A phenylalanine near the start of a helix marked the binding site on the target, glutaredoxin. Beside it lay a glycine and a cysteine, with a loop tryptophan and several charged side chains farther out.

Target sequence: MATSDRIRALVTDNEIVVFMKGVPAAPQCGFSAGVVKVLDAIGRPYVGVNVLDDPFLREGIKEYSDWPTLPQVYVRGEFIGGCDIVRDMYAAGELQALLAGQSA

Starting minibinder, 94 residues: QFYSPLEGIVYEAFLKILKKRLGYSGVEEFYGFTPMQIAEDLIDLVRTKLHMGKITKEEAKEVLKDIIKELKKFDSEEAKKYIKEAEELLKKLQ

This is the structural model for those sequences.
Amino acid sequence: MATSDRIRALVTDNEIVVFMKGVPAAPQCGFSAGVVKVLDAIGRPYVGVNVLDDPFLREGIKEYSDWPTLPQVYVRGEFIGGCDIVRDMYAAGELQALLAGQSA
Amino acid sequence: QFYSPLEGIVYEAFLKILKKRLGYSGVEEFYGFTPMQIAEDLIDLVRTKLHMGKITKEEAKEVLKDIIKELKKFDSEEAKKYIKEAEELLKKLQ
């Protein structure tokens, strides 16, 4: 299975996915920790995918999204941003609104 | 968990760079990480901001030079790794 197919499956099979350094219980960088803090505050289920375990995934996710860094957050298969963007969306209420409208 | 005095100095300098130079408001998210982990994060944030057009080449160069200055206080292979990474990015910015 190609790396892009793996990424597509992960982000389509799960409502919220974060590709990150470490796992949600033990983030390995401050930006990954920052995204986890936002997602935990929202309180919806999400999947954390540790890219440190898989160098092909770590590089492949950057190509998949055309975004040069980790973490990367996906909602309903769509890349919505890294740490800065997700924090800004949360502070503005935009992330909450995006997630609240999902069932419609 | 415990920082040496040198690690403490560099840790605080890196948090200032993150907040004051790079405009990141969530510095508490870096509590408990080593200066080397934070150095990698700072270099990556510079890359992200350059990618987004949210930092000028001149500002990015100055930030990278400050990161290198702090890393040079260490005599470790890990610090040398991140110095090299920052210098490579500097070179690309001319």

The binder met this site with its second helix and the preceding loop. All structures and outcomes here were computed by a predictive model, and binding was never measured.

## Mutant 1: p.Asp41Asn

Binder Asp41, in the second helix, touched target Cys29 and Phe31 and hydrogen-bonded to the backbone of Gly30. The asparagine mutant was a poorer predicted binder and was dropped. It kept the hydrogen bond and the Phe31 contact but lost Cys29. A negative charge may suit the exposed backbone amides at the start of the target helix.

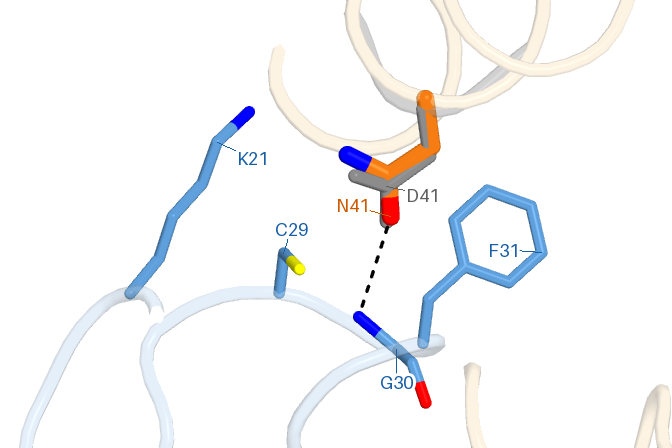
Binder p.Asp41Asn near target Lys21, Cys29, Gly30 and Phe31, with the old side chain gray, the new one orange and target residues blue. In every panel, a dashed line is a polar contact in that particular model; the text counts only contacts that most of the models share.

## Mutant 2: p.Gln37Tyr

Binder Gln37, in the same helix, only grazed target Gln28. The predicted effect of tyrosine was negative, so glutamine stayed. The ring made equally marginal contact, apparently adding bulk without finding a surface to cover.

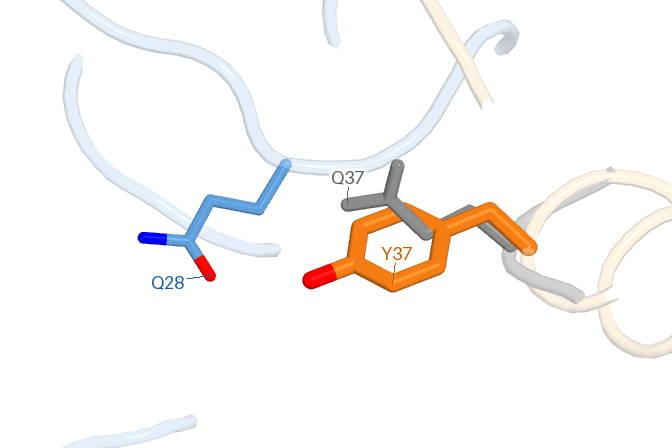
Binder p.Gln37Tyr beside target Gln28.

## Mutant 3: p.Phe30Leu

In the binder loop, Phe30 lay against target Gly30 and Phe31. Leucine ranked worse and was discarded. It reached only Gly30, and binder Tyr24 stopped packing against target Arg87. New contacts elsewhere, including a salt bridge from binder Lys49 to target Asp84, apparently could not replace the ring.

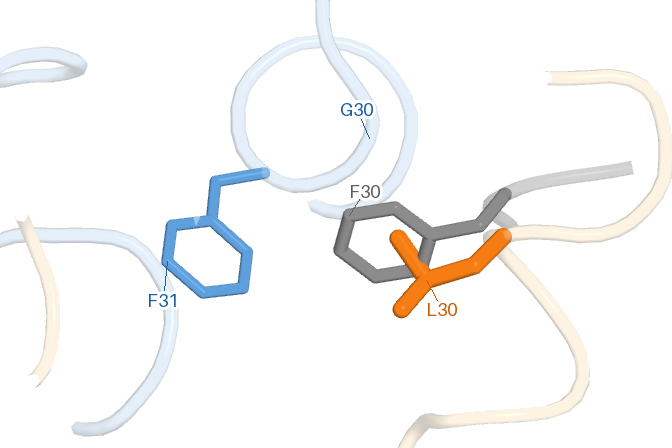
Binder p.Phe30Leu with target Gly30 and Phe31.

## Mutant 4: p.Phe33Met

Binder loop residue Phe33 covered target Pro27 through Gly30, as well as Ala33. Methionine left predicted binding essentially unchanged and was not adopted. It touched only Gln28 and Cys29, but gains elsewhere, such as a salt bridge between binder Asp41 and target Lys21, may have compensated.

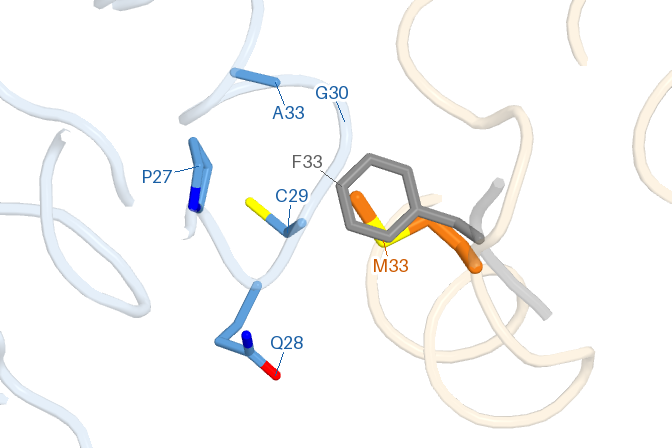
Binder p.Phe33Met with target Pro27 through Gly30 and Ala33.

## Mutant 5: p.Glu29Arg

Glu29 in the binder loop touched target Gly34 and formed a salt bridge with Arg87. Reversing its charge was computed to be unfavorable, and glutamate remained. The arginine contacted target Gly30 but sat near the positive Lys37 and Arg87, probably exchanging attraction for repulsion.

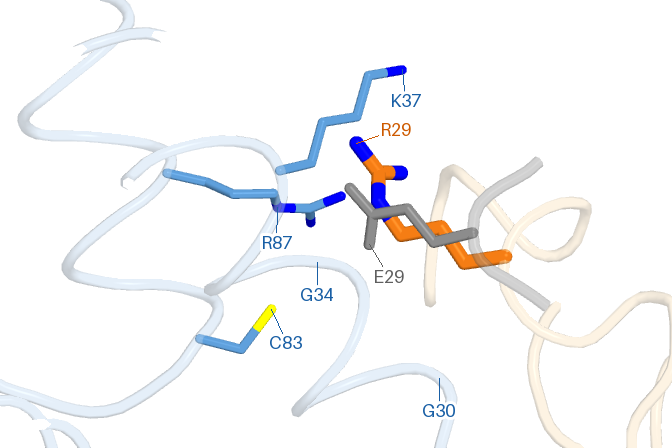
Binder p.Glu29Arg among target Gly30, Gly34, Lys37 and Arg87.

## Mutant 6: p.Phe33Leu

Leucine replaced binder Phe33, whose ring spanned target Pro27 through Gly30 and Ala33. This mutant was predicted to bind more tightly and became the best design so far. Leu33 touched only target Cys29, while binder Glu29 gained contact with target Gly30. Methionine had produced that gain too, so the contacts did not explain the difference. Perhaps a compact, branched side chain fitted the loop better.

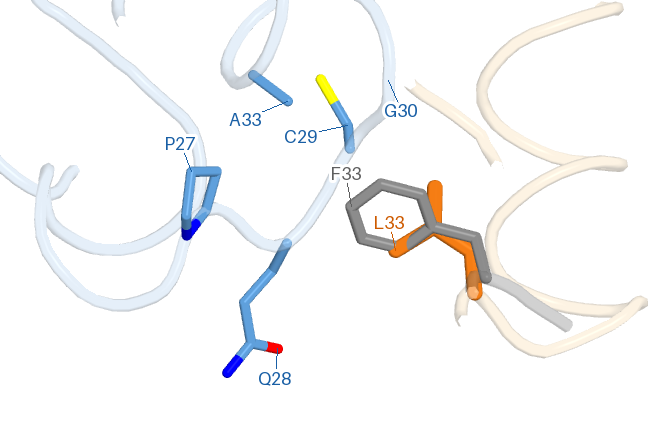
Binder p.Phe33Leu with target Pro27 through Gly30 and Ala33.

## Mutant 7: p.Phe30Val

With Leu33 in place, valine replaced binder Phe30, which rested on target Gly30 and Phe31. The mutant was a far poorer predicted binder and was rejected. Valine made no lasting target contact, and binder Ser25 lost its hydrogen bond to target Arg87. The side chain was probably too short to anchor the loop.

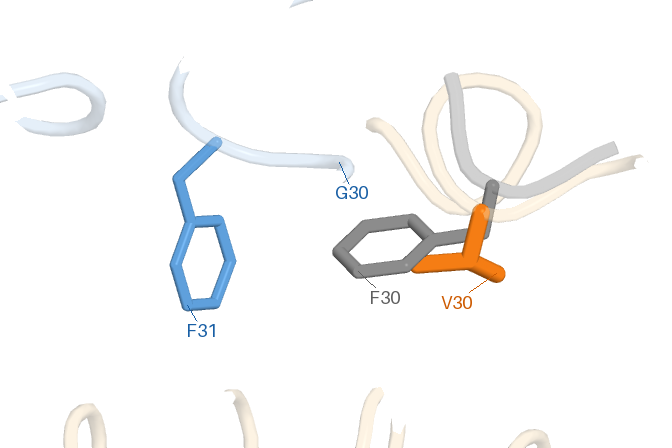
Binder p.Phe30Val with target Gly30 and Phe31.

## Mutant 8: p.Gln37Asn

Binder Gln37, just within reach of target Gln28, was shortened to asparagine. This ranked worse than the best design so far and was set aside. Asn37 had no stable target partner, and loop contacts shifted, with binder Glu28 losing a salt bridge to target Lys37. Together with the tyrosine result, this suggested that glutamine's size suited the position.

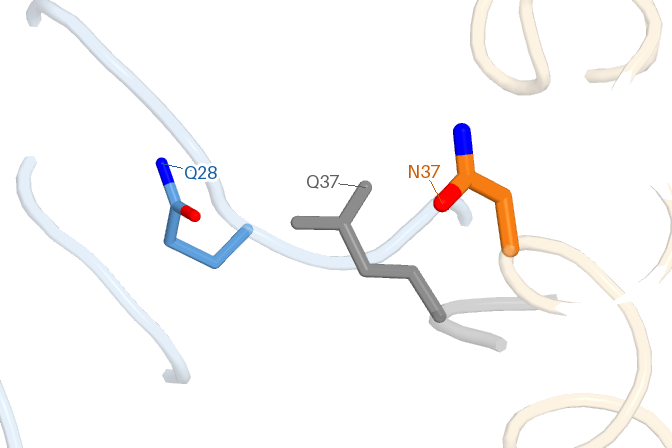
Binder p.Gln37Asn beside target Gln28.

## Mutant 9: p.His51Tyr

Late in the second helix, binder His51 hydrogen-bonded to the backbone of target Asp66 and leaned on Trp67 and Pro68. The tyrosine mutant was predicted to bind more weakly, so histidine stayed. Tyrosine preserved those contacts and added a hydrogen bond to Asp66, leaving the decline unexplained.

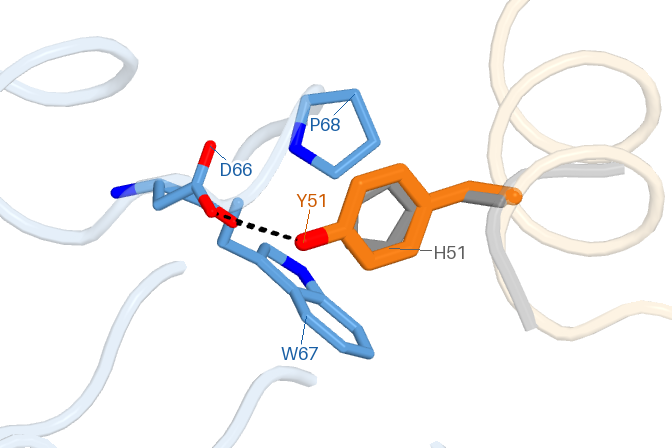
Binder p.His51Tyr with target Asp66, Trp67 and Pro68.

## Mutant 10: p.Leu45Glu

Binder Leu45, in the second helix, sat against target Phe31. The predicted effect of glutamate was positive, and it was carried forward with Leu33. Glu45 still touched Phe31, although it lay near the like-charged target Asp84. Salt bridges formed from binder Lys49 to Asp84 and from binder Glu29 to target Lys37, the latter replacing one from binder Glu28. These rearrangements may have outweighed the repulsion.

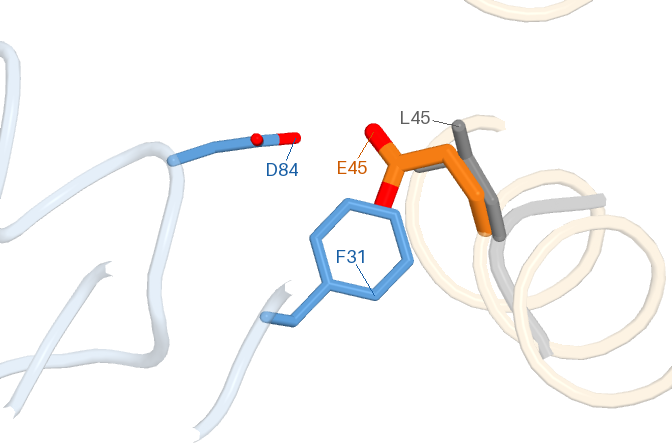
Binder p.Leu45Glu with target Phe31 and Asp84.

## Mutant 11: p.Phe30Met

Methionine took the place of binder Phe30 against target Gly30 and Phe31. The mutation was computed to be unfavorable and was not kept. Both contacts survived, but binder Leu33 lost target Cys29 and binder Glu29 lost its bridge to target Lys37. A flexible chain may have supported the loop less well than a rigid ring.

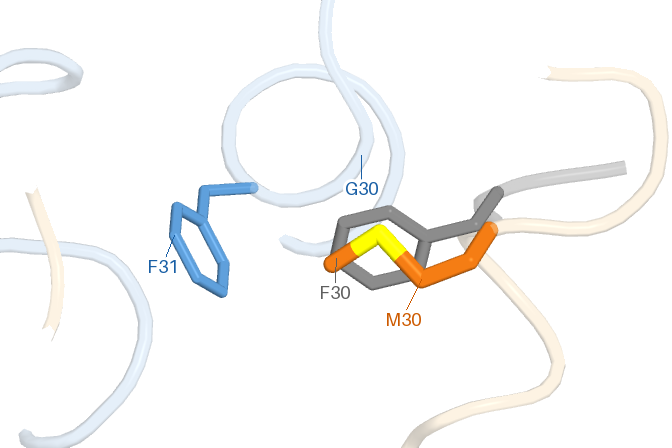
Binder p.Phe30Met with target Gly30 and Phe31.

## Mutant 12: p.Met52Pro

In the best design so far, binder Met52 contacted target Trp67 and Ile85 from the second helix. Proline ranked far worse and was discarded. It held neither contact. Besides removing hydrophobic packing, it may have distorted the helix, since proline lacks a backbone amide hydrogen.

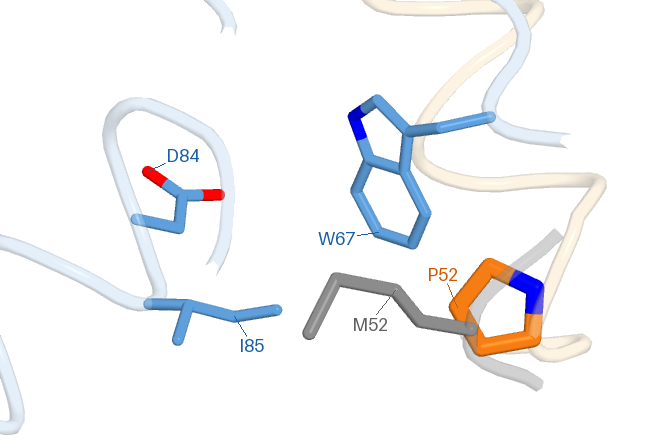
Binder p.Met52Pro with target Trp67, Asp84 and Ile85.

## Mutant 13: p.Phe30Asp

Binder Phe30, covering target Gly30 and Phe31, was changed to aspartate. The predicted effect was strongly negative, and phenylalanine remained. Asp30 had no persistent hold on the target, and binder Tyr24 and Ser25 lost hydrogen bonds to target Arg87. A short, charged side chain was probably a poor match for this nonpolar patch.

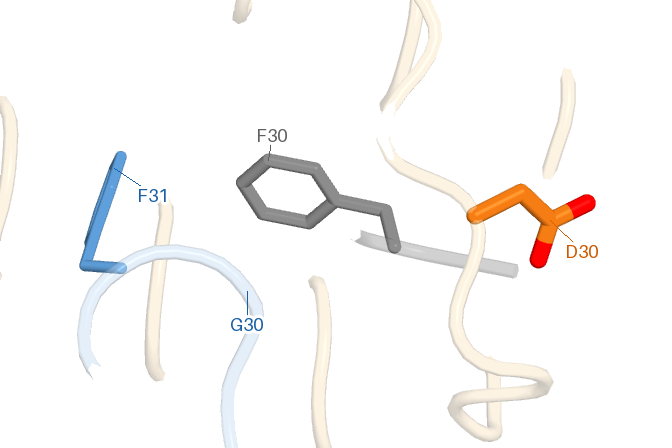
Binder p.Phe30Asp with target Gly30 and Phe31.

## Mutant 14: p.Ala13Glu

Binder Ala13, in the first helix, made no consistent target contact. The glutamate mutant was a better predicted binder and became the best design so far. Glu13 did not engage the target either, and target Arg87 lost hydrogen bonds to binder Tyr24 and the Ser25 backbone. The contacts offered no explanation, though an effect on the binder's fold or overall charge was possible.

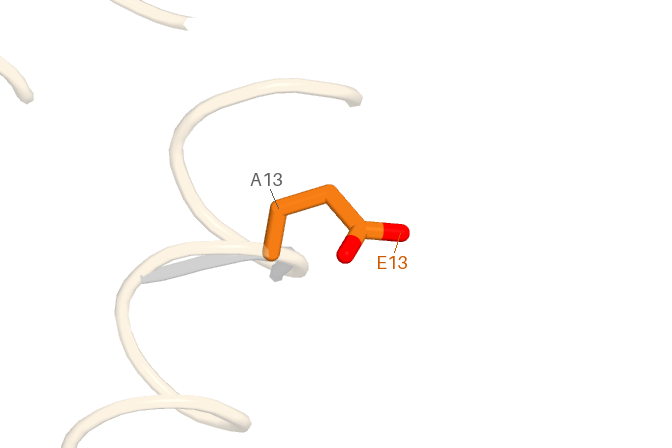
Binder p.Ala13Glu, with no target residue near enough to draw.

## Mutant 15: p.Glu45Gln

Binder Glu45 touched target Phe31 and lay close to the negative Asp84. Glutamine ranked about the same, so glutamate was retained. Gln45 kept the Phe31 contact and hydrogen-bonded to Asp84. The earlier gain over leucine therefore seemed to reflect a long polar side chain more than a negative charge.

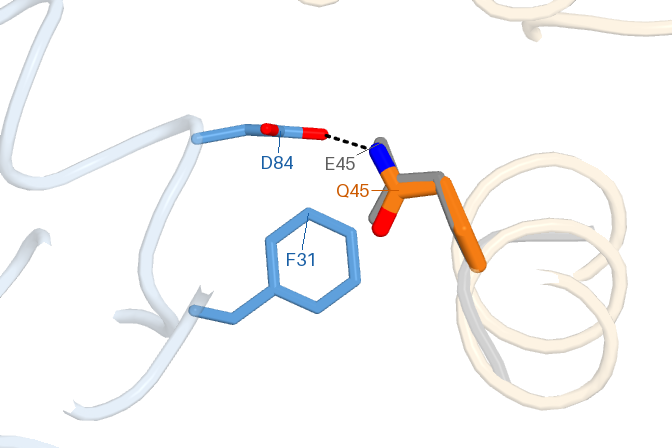
Binder p.Glu45Gln with target Phe31 and Asp84.

## Mutant 16: p.Leu18Trp

Binder Leu18 reached target Phe31 from the first helix. The tryptophan mutant was predicted to bind much more weakly and was rejected. Trp18 still touched Phe31, but binder Tyr24 lost its packing against target Phe31, Cys83 and Arg87 while gaining a hydrogen bond to Asp84. The bulky indole probably displaced the tyrosine.

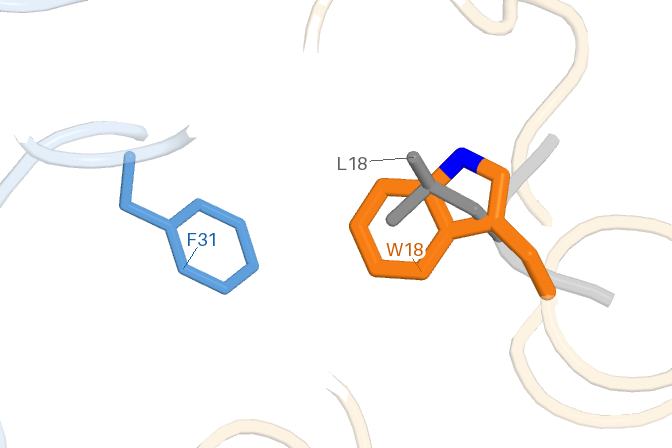
Binder p.Leu18Trp beside target Phe31.

## Final design

The best design overall carried p.Ala13Glu, p.Phe33Leu and p.Leu45Glu. It ranked far better than the start, and its interface was predicted with confidence.

Final sequence: QFYSPLEGIVYEEFLKILKKRLGYSGVEEFYGLTPMQIAEDLIDEVRTKLHMGKITKEEAKEVLKDIIKELKKFDSEEAKKYIKEAEELLKKLQ

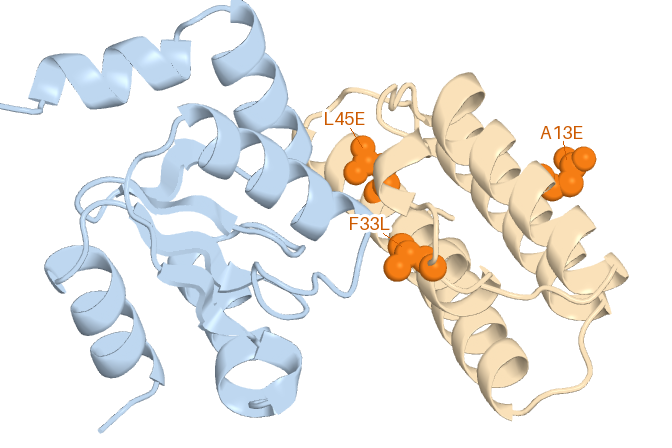
The final complex, with the target pale blue, the binder pale orange and side chains that differ from the start as orange spheres.

## What the predictions favored

The predictions favored surrounding target Gly30 and Phe31 with binder Leu18, Tyr24 and Phe30. Phenylalanine outranked every replacement at binder position 30, especially those that lost contact. Nearby on the binder, they favored aspartate at 41, leucine at 33, glutamine at 37, and glutamate or glutamine at 45. Glutamate was also preferred at 13, away from the interface.

Binder Thr48, His51 and Met52 covered target Trp67, while binder Glu40 and Asp44 paired with target Lys21, and Glu40 also with Arg58. Binder positions 24, 40, 44 and 48 were never mutated, so their roles rested on modelled contacts alone.

The changes to avoid in the binder, by these predictions, were a short side chain at 30, tryptophan at 18, proline at 52, tyrosine at 37 or 51, and a positive charge at 29 facing target Lys37 and Arg87.